The target is a bacterial HicB family protein.

Target sequence: MMSKLPYHYTIIDISEGNEIGFKAVIPKFPKLHIMADSLSQLHDIVKKTIFTEIILYKKKRIPIPKPDLQKYSGRFVLRVRPEVHEKLAQLSEAKGTSLNHYLNRLIEDQIMS

Starting binder sequence: ERRRRKELVDDLTLSEGHVSARLRVFLYDDGTAGVFIVLRGAKGGGDRFFAVVLYEDPPDDKEEVEEIIEEAEEVFEILFELFLEEEEEEN

Backbone model:
Amino acid sequence: MMSKLPYHYTIIDISEGNEIGFKAVIPKFPKLHIMADSLSQLHDIVKKTIFTEIILYKKKRIPIPKPDLQKYSGRFVLRVRPEVHEKLAQLSEAKGTSLNHYLNRLIEDQIMS
Amino acid sequence: ERRRRKELVDDLTLSEGHVSARLRVFLYDDGTAGVFIVLRGAKGGGDRFFAVVLYEDPPDDKEEVEEIIEEAEEVFEILFELFLEEEEEEN
């Protein structure tokens, strides 16, 4: 039911005295100012409001703002024990592939099934 | 921060069971249309939340104001139904 399209938002604590309040600001929907008296309700209404705005945008044939995708480059540093490194090199050589390619296959087999 | 002159151009209330909501639409003299939606549930001792939608490009005539109101009312009704469905399911 909820959109799978991620949109970043920031949360501002707007509590005053004994009154607890939170505000969400959503850069891709700058006209929306959403407030709630708990964080769980804030997250919930943010999702519902974006979902509703997308419905209206589609009806009016207004382009939907580009989602905020998590920006993972696919590059990171992996440090393993020297013994593990040697074993990976041996296994990749036996398969006739680079260490990097072999490791990618192992990781993908473990997390993509 | 400055107090803008405003005119209330729409005011609706929806209520079902322990859920209520109020829509108010204001037209400001700086050209902004302000849309305020407050949603309240009695779950957990009266927890509340609300969403506010602000339109910055108001119409030059009444026909555009009526379109802003219609859009606000559509958003309001959809939000109320979504909020009502979640409150009735009970966690």

All structures here are modeled, so every effect on binding is a prediction and not a measurement.

Q: What does E71D, in the binder's helix, do to the starting design?

A: It outperforms the start in silico. Both glutamate and aspartate lie against the target's L56 and K60 and form a salt bridge with K60. The shorter side chain may hold the same charge pair with less flexibility to lose, though the contacts alone do not explain the gain. This variant becomes the working design.

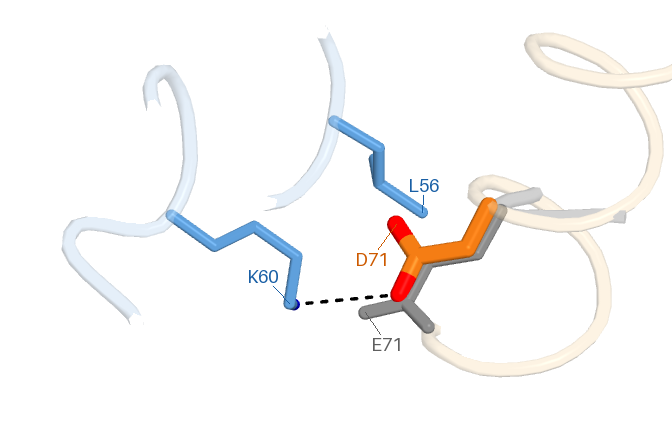
E71D beside the target's L56 and K60, with the old side chain gray, the new one orange and target residues blue. Dashes in these pictures mark polar contacts in a single prediction; the discussion ignores those that don't recur across predictions.

Q: How does L82E, farther along the helix, fare?

A: Predicted binding is far weaker. The leucine rests against the target's K48 and F51, whereas the glutamate variant cannot be placed on the target with confidence. Although a lysine is close, this spot probably needs a nonpolar group to cover the lysine's carbon chain and the aromatic ring. L82 stays.

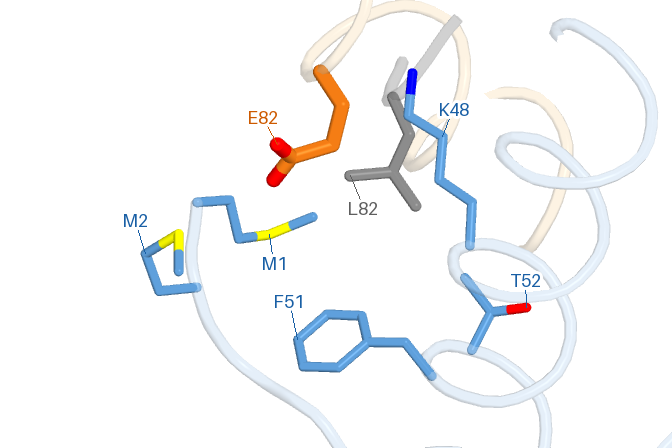
L82E with the target's K48, F51 and T52.

Q: What happens with Y55W/I78Q, one edit in the binder's fourth strand and one in its helix?

A: The variant ranks worse and is dropped. Tryptophan preserves the tyrosine's backbone hydrogen bond to the target's K31 and its contact with H33. Glutamine meets the target's T52, as isoleucine did, but the binder's V75 loses touch with that threonine while its L79 picks up the target's I45. A polar amide may suit the patch around T52 poorly, though the two edits cannot be separated here.

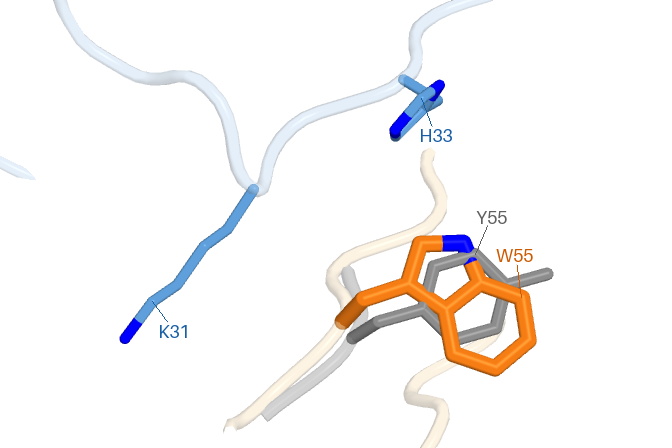
Y55W next to the target's K31 and H33.

Q: And if the strand edit is paired with a different helix edit, as Y55W/F83S?

A: This pair underperforms the working design in silico. W55 again reproduces the tyrosine's contacts with the target's K31 and H33, and position 83 only grazes the target's K48 as either phenylalanine or serine. The contacts offer no explanation, although serine removes much nonpolar bulk and is less inclined to form a helix. Neither edit is kept.

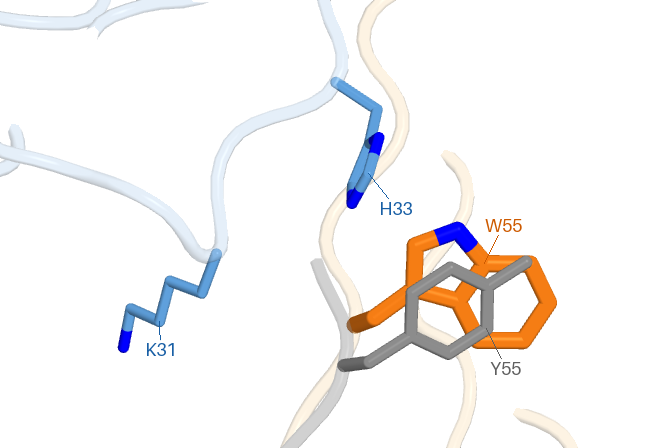
Y55W with K31 and H33 of the target.

Q: What is the effect of E86L, near the end of the helix?

A: The variant is predicted to bind far more weakly. The glutamate forms a salt bridge with the target's K48 while sitting close to the like charge of its D44. Leucine removes that repulsion but gives up the bridge and hardly reaches K48. A new contact between the binder's V53 and the target's H33 does not compensate. The charge pair appears to be worth more than the repulsion costs, and E86 remains.

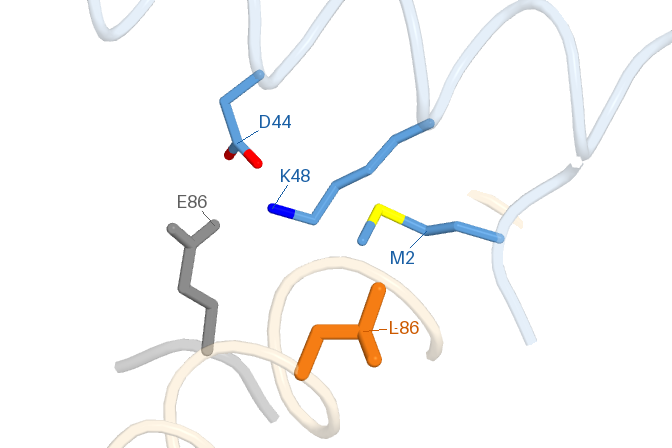
E86L near the target's D44 and K48.

Q: How does Y55W/L82M, in the fourth strand and the helix, compare?

A: Predicted binding is weaker, so the working design stands. W55 keeps the tyrosine's partners, and methionine lies on the target's K48 and F51 just as leucine does. With the contacts unchanged, the cause is unclear. A flexible methionine might fill this spot less snugly than a branched leucine.

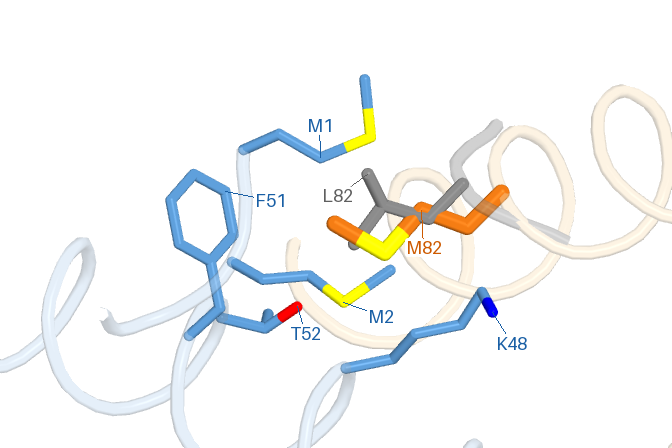
L82M with the target's K48, F51 and T52.

Q: What about Y55W/E86D, which joins the same strand edit to a shorter acid in the helix?

A: It ranks better, and both edits enter the working design. Aspartate retains the salt bridge with the target's K48 and is still near its D44. W55 holds the backbone hydrogen bond to the target's K31 but no longer lies against H33. Since the other variants carrying Y55W ranked worse, it is tempting to credit a shorter, less mobile acid, but neither edit is tested alone.

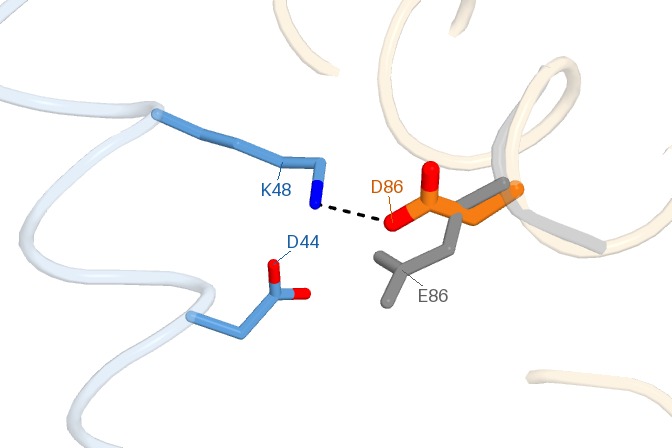
E86D beside the target's D44 and K48.

Q: What comes of enlarging two nonpolar residues with A51F/V75L, in the fourth strand and the helix?

A: The variant ranks far worse and is discarded. In the working design, A51 lies against the target's M35 and shares a backbone hydrogen bond with it, while V75 touches the target's T52. After the edits, no reliable bound arrangement emerges. Extra bulk may hold the paired strands apart or lift the helix, and either edit could be responsible.

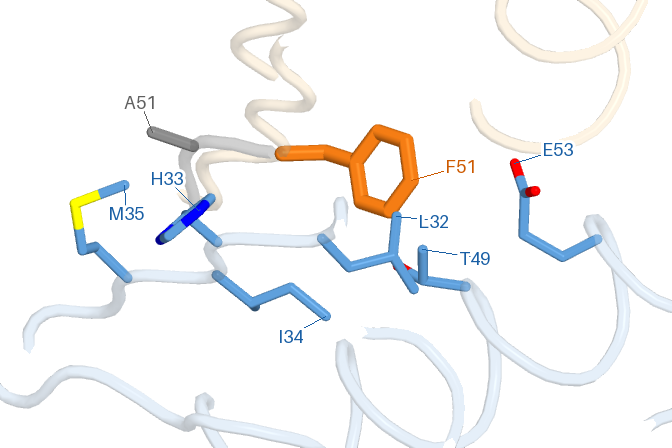
A51F near the target's I34, M35 and T49, with the variant laid onto the earlier design's pose.

Q: What does L39M/R48Q, in the binder's third and fourth strands, do?

A: Predicted binding is about the same. L39 only brushes the target's I45, and methionine finds no consistent partner. At position 48, arginine and glutamine both rest on the target's Q41, so the positive charge seems dispensable in this design. The edits are not carried forward.

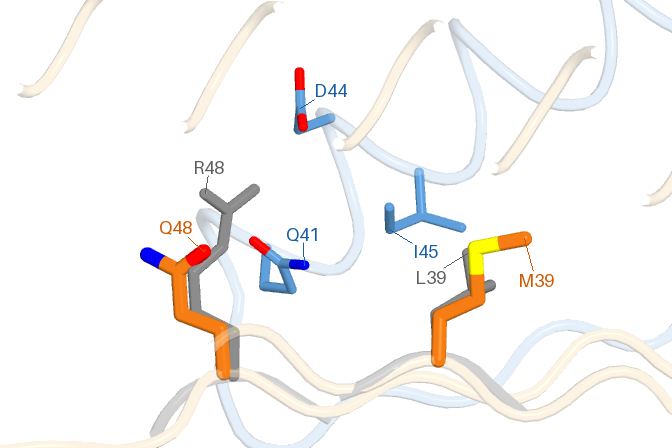
L39M and R48Q with the target's Q41, D44 and I45.

Q: How does the helix respond to D71E/D86N?

A: This variant is predicted to bind far more weakly. E71 keeps the contact with the target's L56 and the salt bridge with K60, but it reverses an edit that helped on its own. N86 hydrogen bonds to the target's D44 and touches K48, yet a neutral amide cannot form a salt bridge. The result fits the need for an acid suggested by E86L, though both edits may contribute. Both aspartates stay.

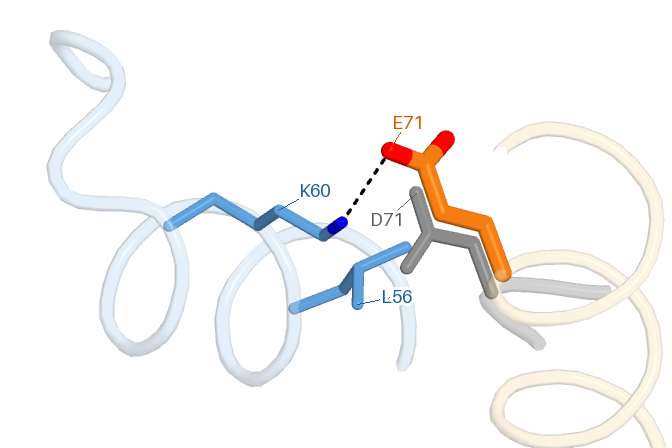
D71E with the target's L56 and K60.

Q: What happens when two phenylalanines, in the fourth strand and the helix, are replaced in F50T/F83M?

A: The variant outperforms the working design in silico and takes its place. F50 lay across the target's A36, Q41 and I45. T50 instead makes hydrogen bonds with the target's D37, including one between the backbones. The binder shifts, bringing its L39 onto the target's I45 and its A51 onto A36 and I45, and the backbone partner of the target's M35 becomes V52 instead of A51. Meanwhile M83 settles against the target's K48, which F83 only skimmed.

Threonine suits a strand, and removing the ring may let the strands pair in this new register. Methionine may bend to reach the lysine. The gain belongs to the two edits together.

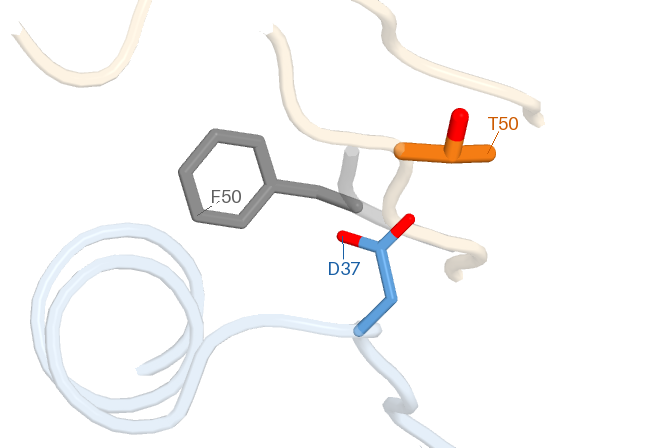
F50T beside the target's D37, with the old binder laid onto the new pose.

Q: What does M83S, in the helix, do by itself?

A: Predicted binding is far weaker. Methionine lies along the target's K48, while serine scarcely reaches it. This suggests that the position needs a long nonpolar side chain to cover the lysine's carbons, and it agrees with the earlier variant containing F83S. M83 is retained.

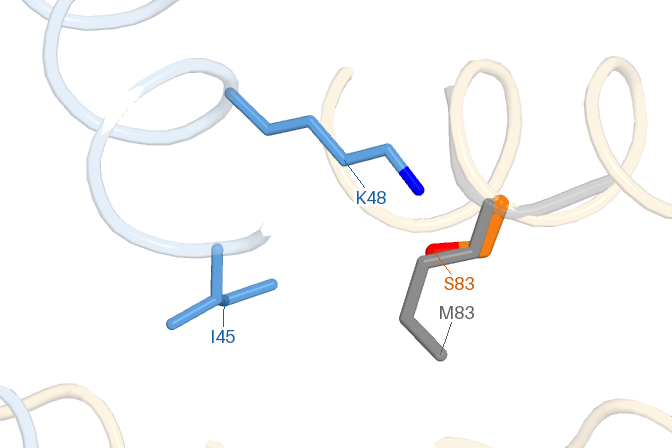
M83S with the target's I45 and K48.

Q: How does E56Q/I78Q, adding glutamines to the fourth strand and the helix, perform?

A: It ranks far worse and is set aside. Position 56 has no lasting target contact in either form, and Q78 still meets the target's T52. The hydrogen bonds to the target's D37 pass from the binder's T50 to F49, and its R48 replaces F49 against the target's Q41. The strand pairing appears to slip, though neither edited residue explains this directly.

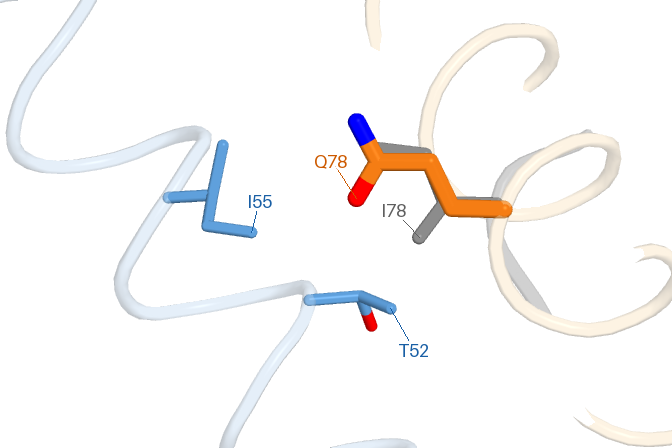
I78Q next to the target's T52 and I55.

Q: What follows from T50F/I78Q, again in the fourth strand and the helix?

A: The variant is predicted to bind far more weakly. F50 gives up the hydrogen bonds to the target's D37 and returns to A36, Q41 and I45. The binder shifts, its A51 pairs with the target's M35 again, and its L39 leaves I45. Q78 touches the target's I55 as well as T52. The ring seems to restore the older strand register, although the glutamine may share the cost. Neither edit is adopted.

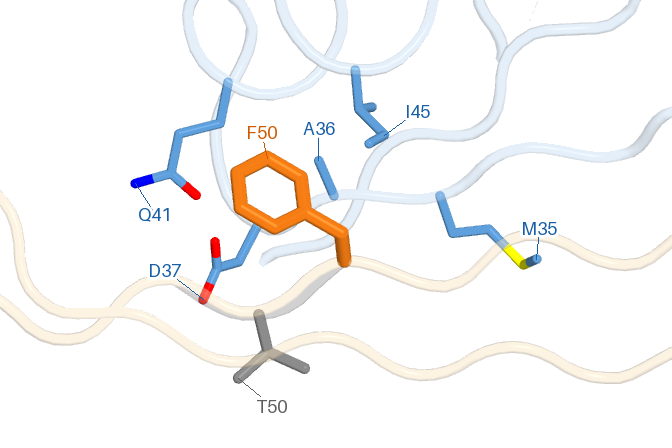
T50F among the target's A36, D37, Q41 and I45.

Q: What does the helix edit L82M do alone?

A: It underperforms in silico. Methionine keeps the leucine's contacts with the target's K48 and F51, but the binder moves. Its F49 takes over the hydrogen bonds to the target's D37 and leaves Q41, while T50 comes to lie on the target's A36. Leucine's shape may help seat the helix and, through it, the strand. L82 is kept.

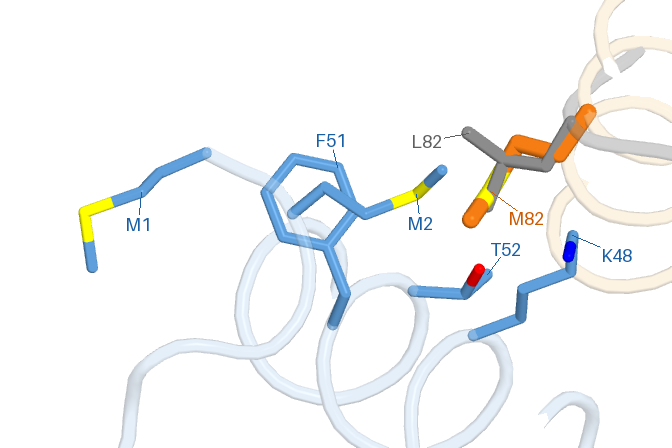
L82M beside the target's K48, F51 and T52.

Q: What does the helix edit I78Q do alone?

A: Predicted binding is weaker, and I78 remains. Glutamine still touches the target's T52, and the binder's L79 now does too. However, three contacts along the helix disappear: E74 with the target's K59, V75 with T52 and L82 with F51. Isoleucine probably keeps this nonpolar face seated better than an amide can, consistent with every variant containing Q78.

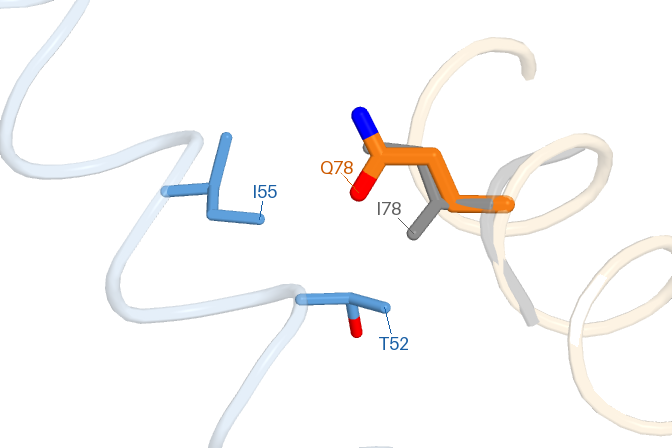
I78Q with the target's T52 and I55.

Q: How do two aromatic edits, T50F/E74Y in the fourth strand and the helix, fare?

A: The variant ranks worse and is not kept. Y74 spreads over the target's I55, L56 and K59 but forfeits the glutamate's salt bridge with K59. F50 trades the hydrogen bonds to the target's D37 for contact with Q41 and I45, and the binder again shifts to pair A51 with the target's M35. Either loss could matter, so the effect of tyrosine itself is unresolved.

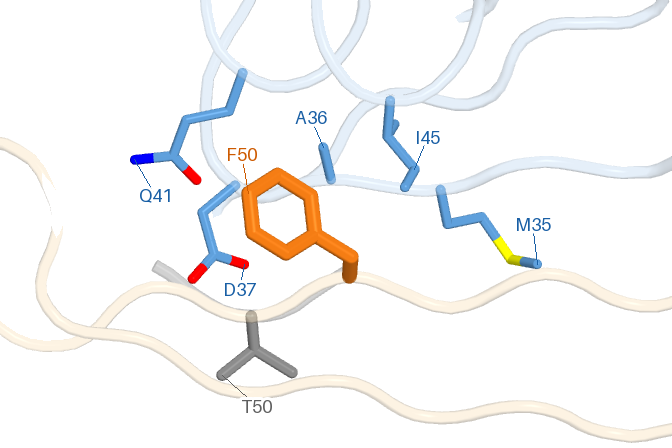
T50F with the target's M35, D37, Q41 and I45.

The best design overall is the one reached with F50T/F83M, carrying F50T/Y55W/E71D/F83M/E86D relative to the start. It ranks far better than the starting design, and its interface is modeled with confidence.

Final binder sequence: ERRRRKELVDDLTLSEGHVSARLRVFLYDDGTAGVFIVLRGAKGGGDRFTAVVLWEDPPDDKEEVEEIIEDAEEVFEILFELMLEDEEEEN

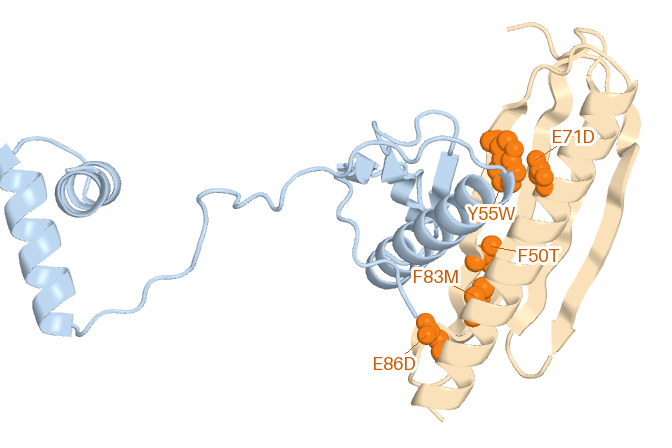
The final complex, with the target pale blue, the binder pale orange and the side chains that differ from the start as orange spheres.

Against this target, the predictions favor a binder that pairs a strand with the target's strand and lays a helix along its helix. The binder's T50, V52 and L54 make backbone hydrogen bonds with the target's D37, M35 and H33, while W55 and D57 meet K31. Small residues at binder positions 50 and 51 appear to suit this pairing, since every variant introducing phenylalanine there ranks worse, always alongside another edit.

In the middle of the binder's helix, the predictions favor nonpolar side chains: V75 and I78 on the target's T52, L79 on K48 and T49, L82 on K48 and F51, and M83 along K48. Acids flank this patch, with E67 and D71 facing the target's K60, E74 facing K59 and D86 facing K48. Aspartate is preferred to glutamate at 71, and is the favored acid at 86 in combination with W55. The changes to avoid are glutamine at 78, glutamate or methionine at 82, serine at 83, and loss of the negative charge at 86, even with the target's D44 close by.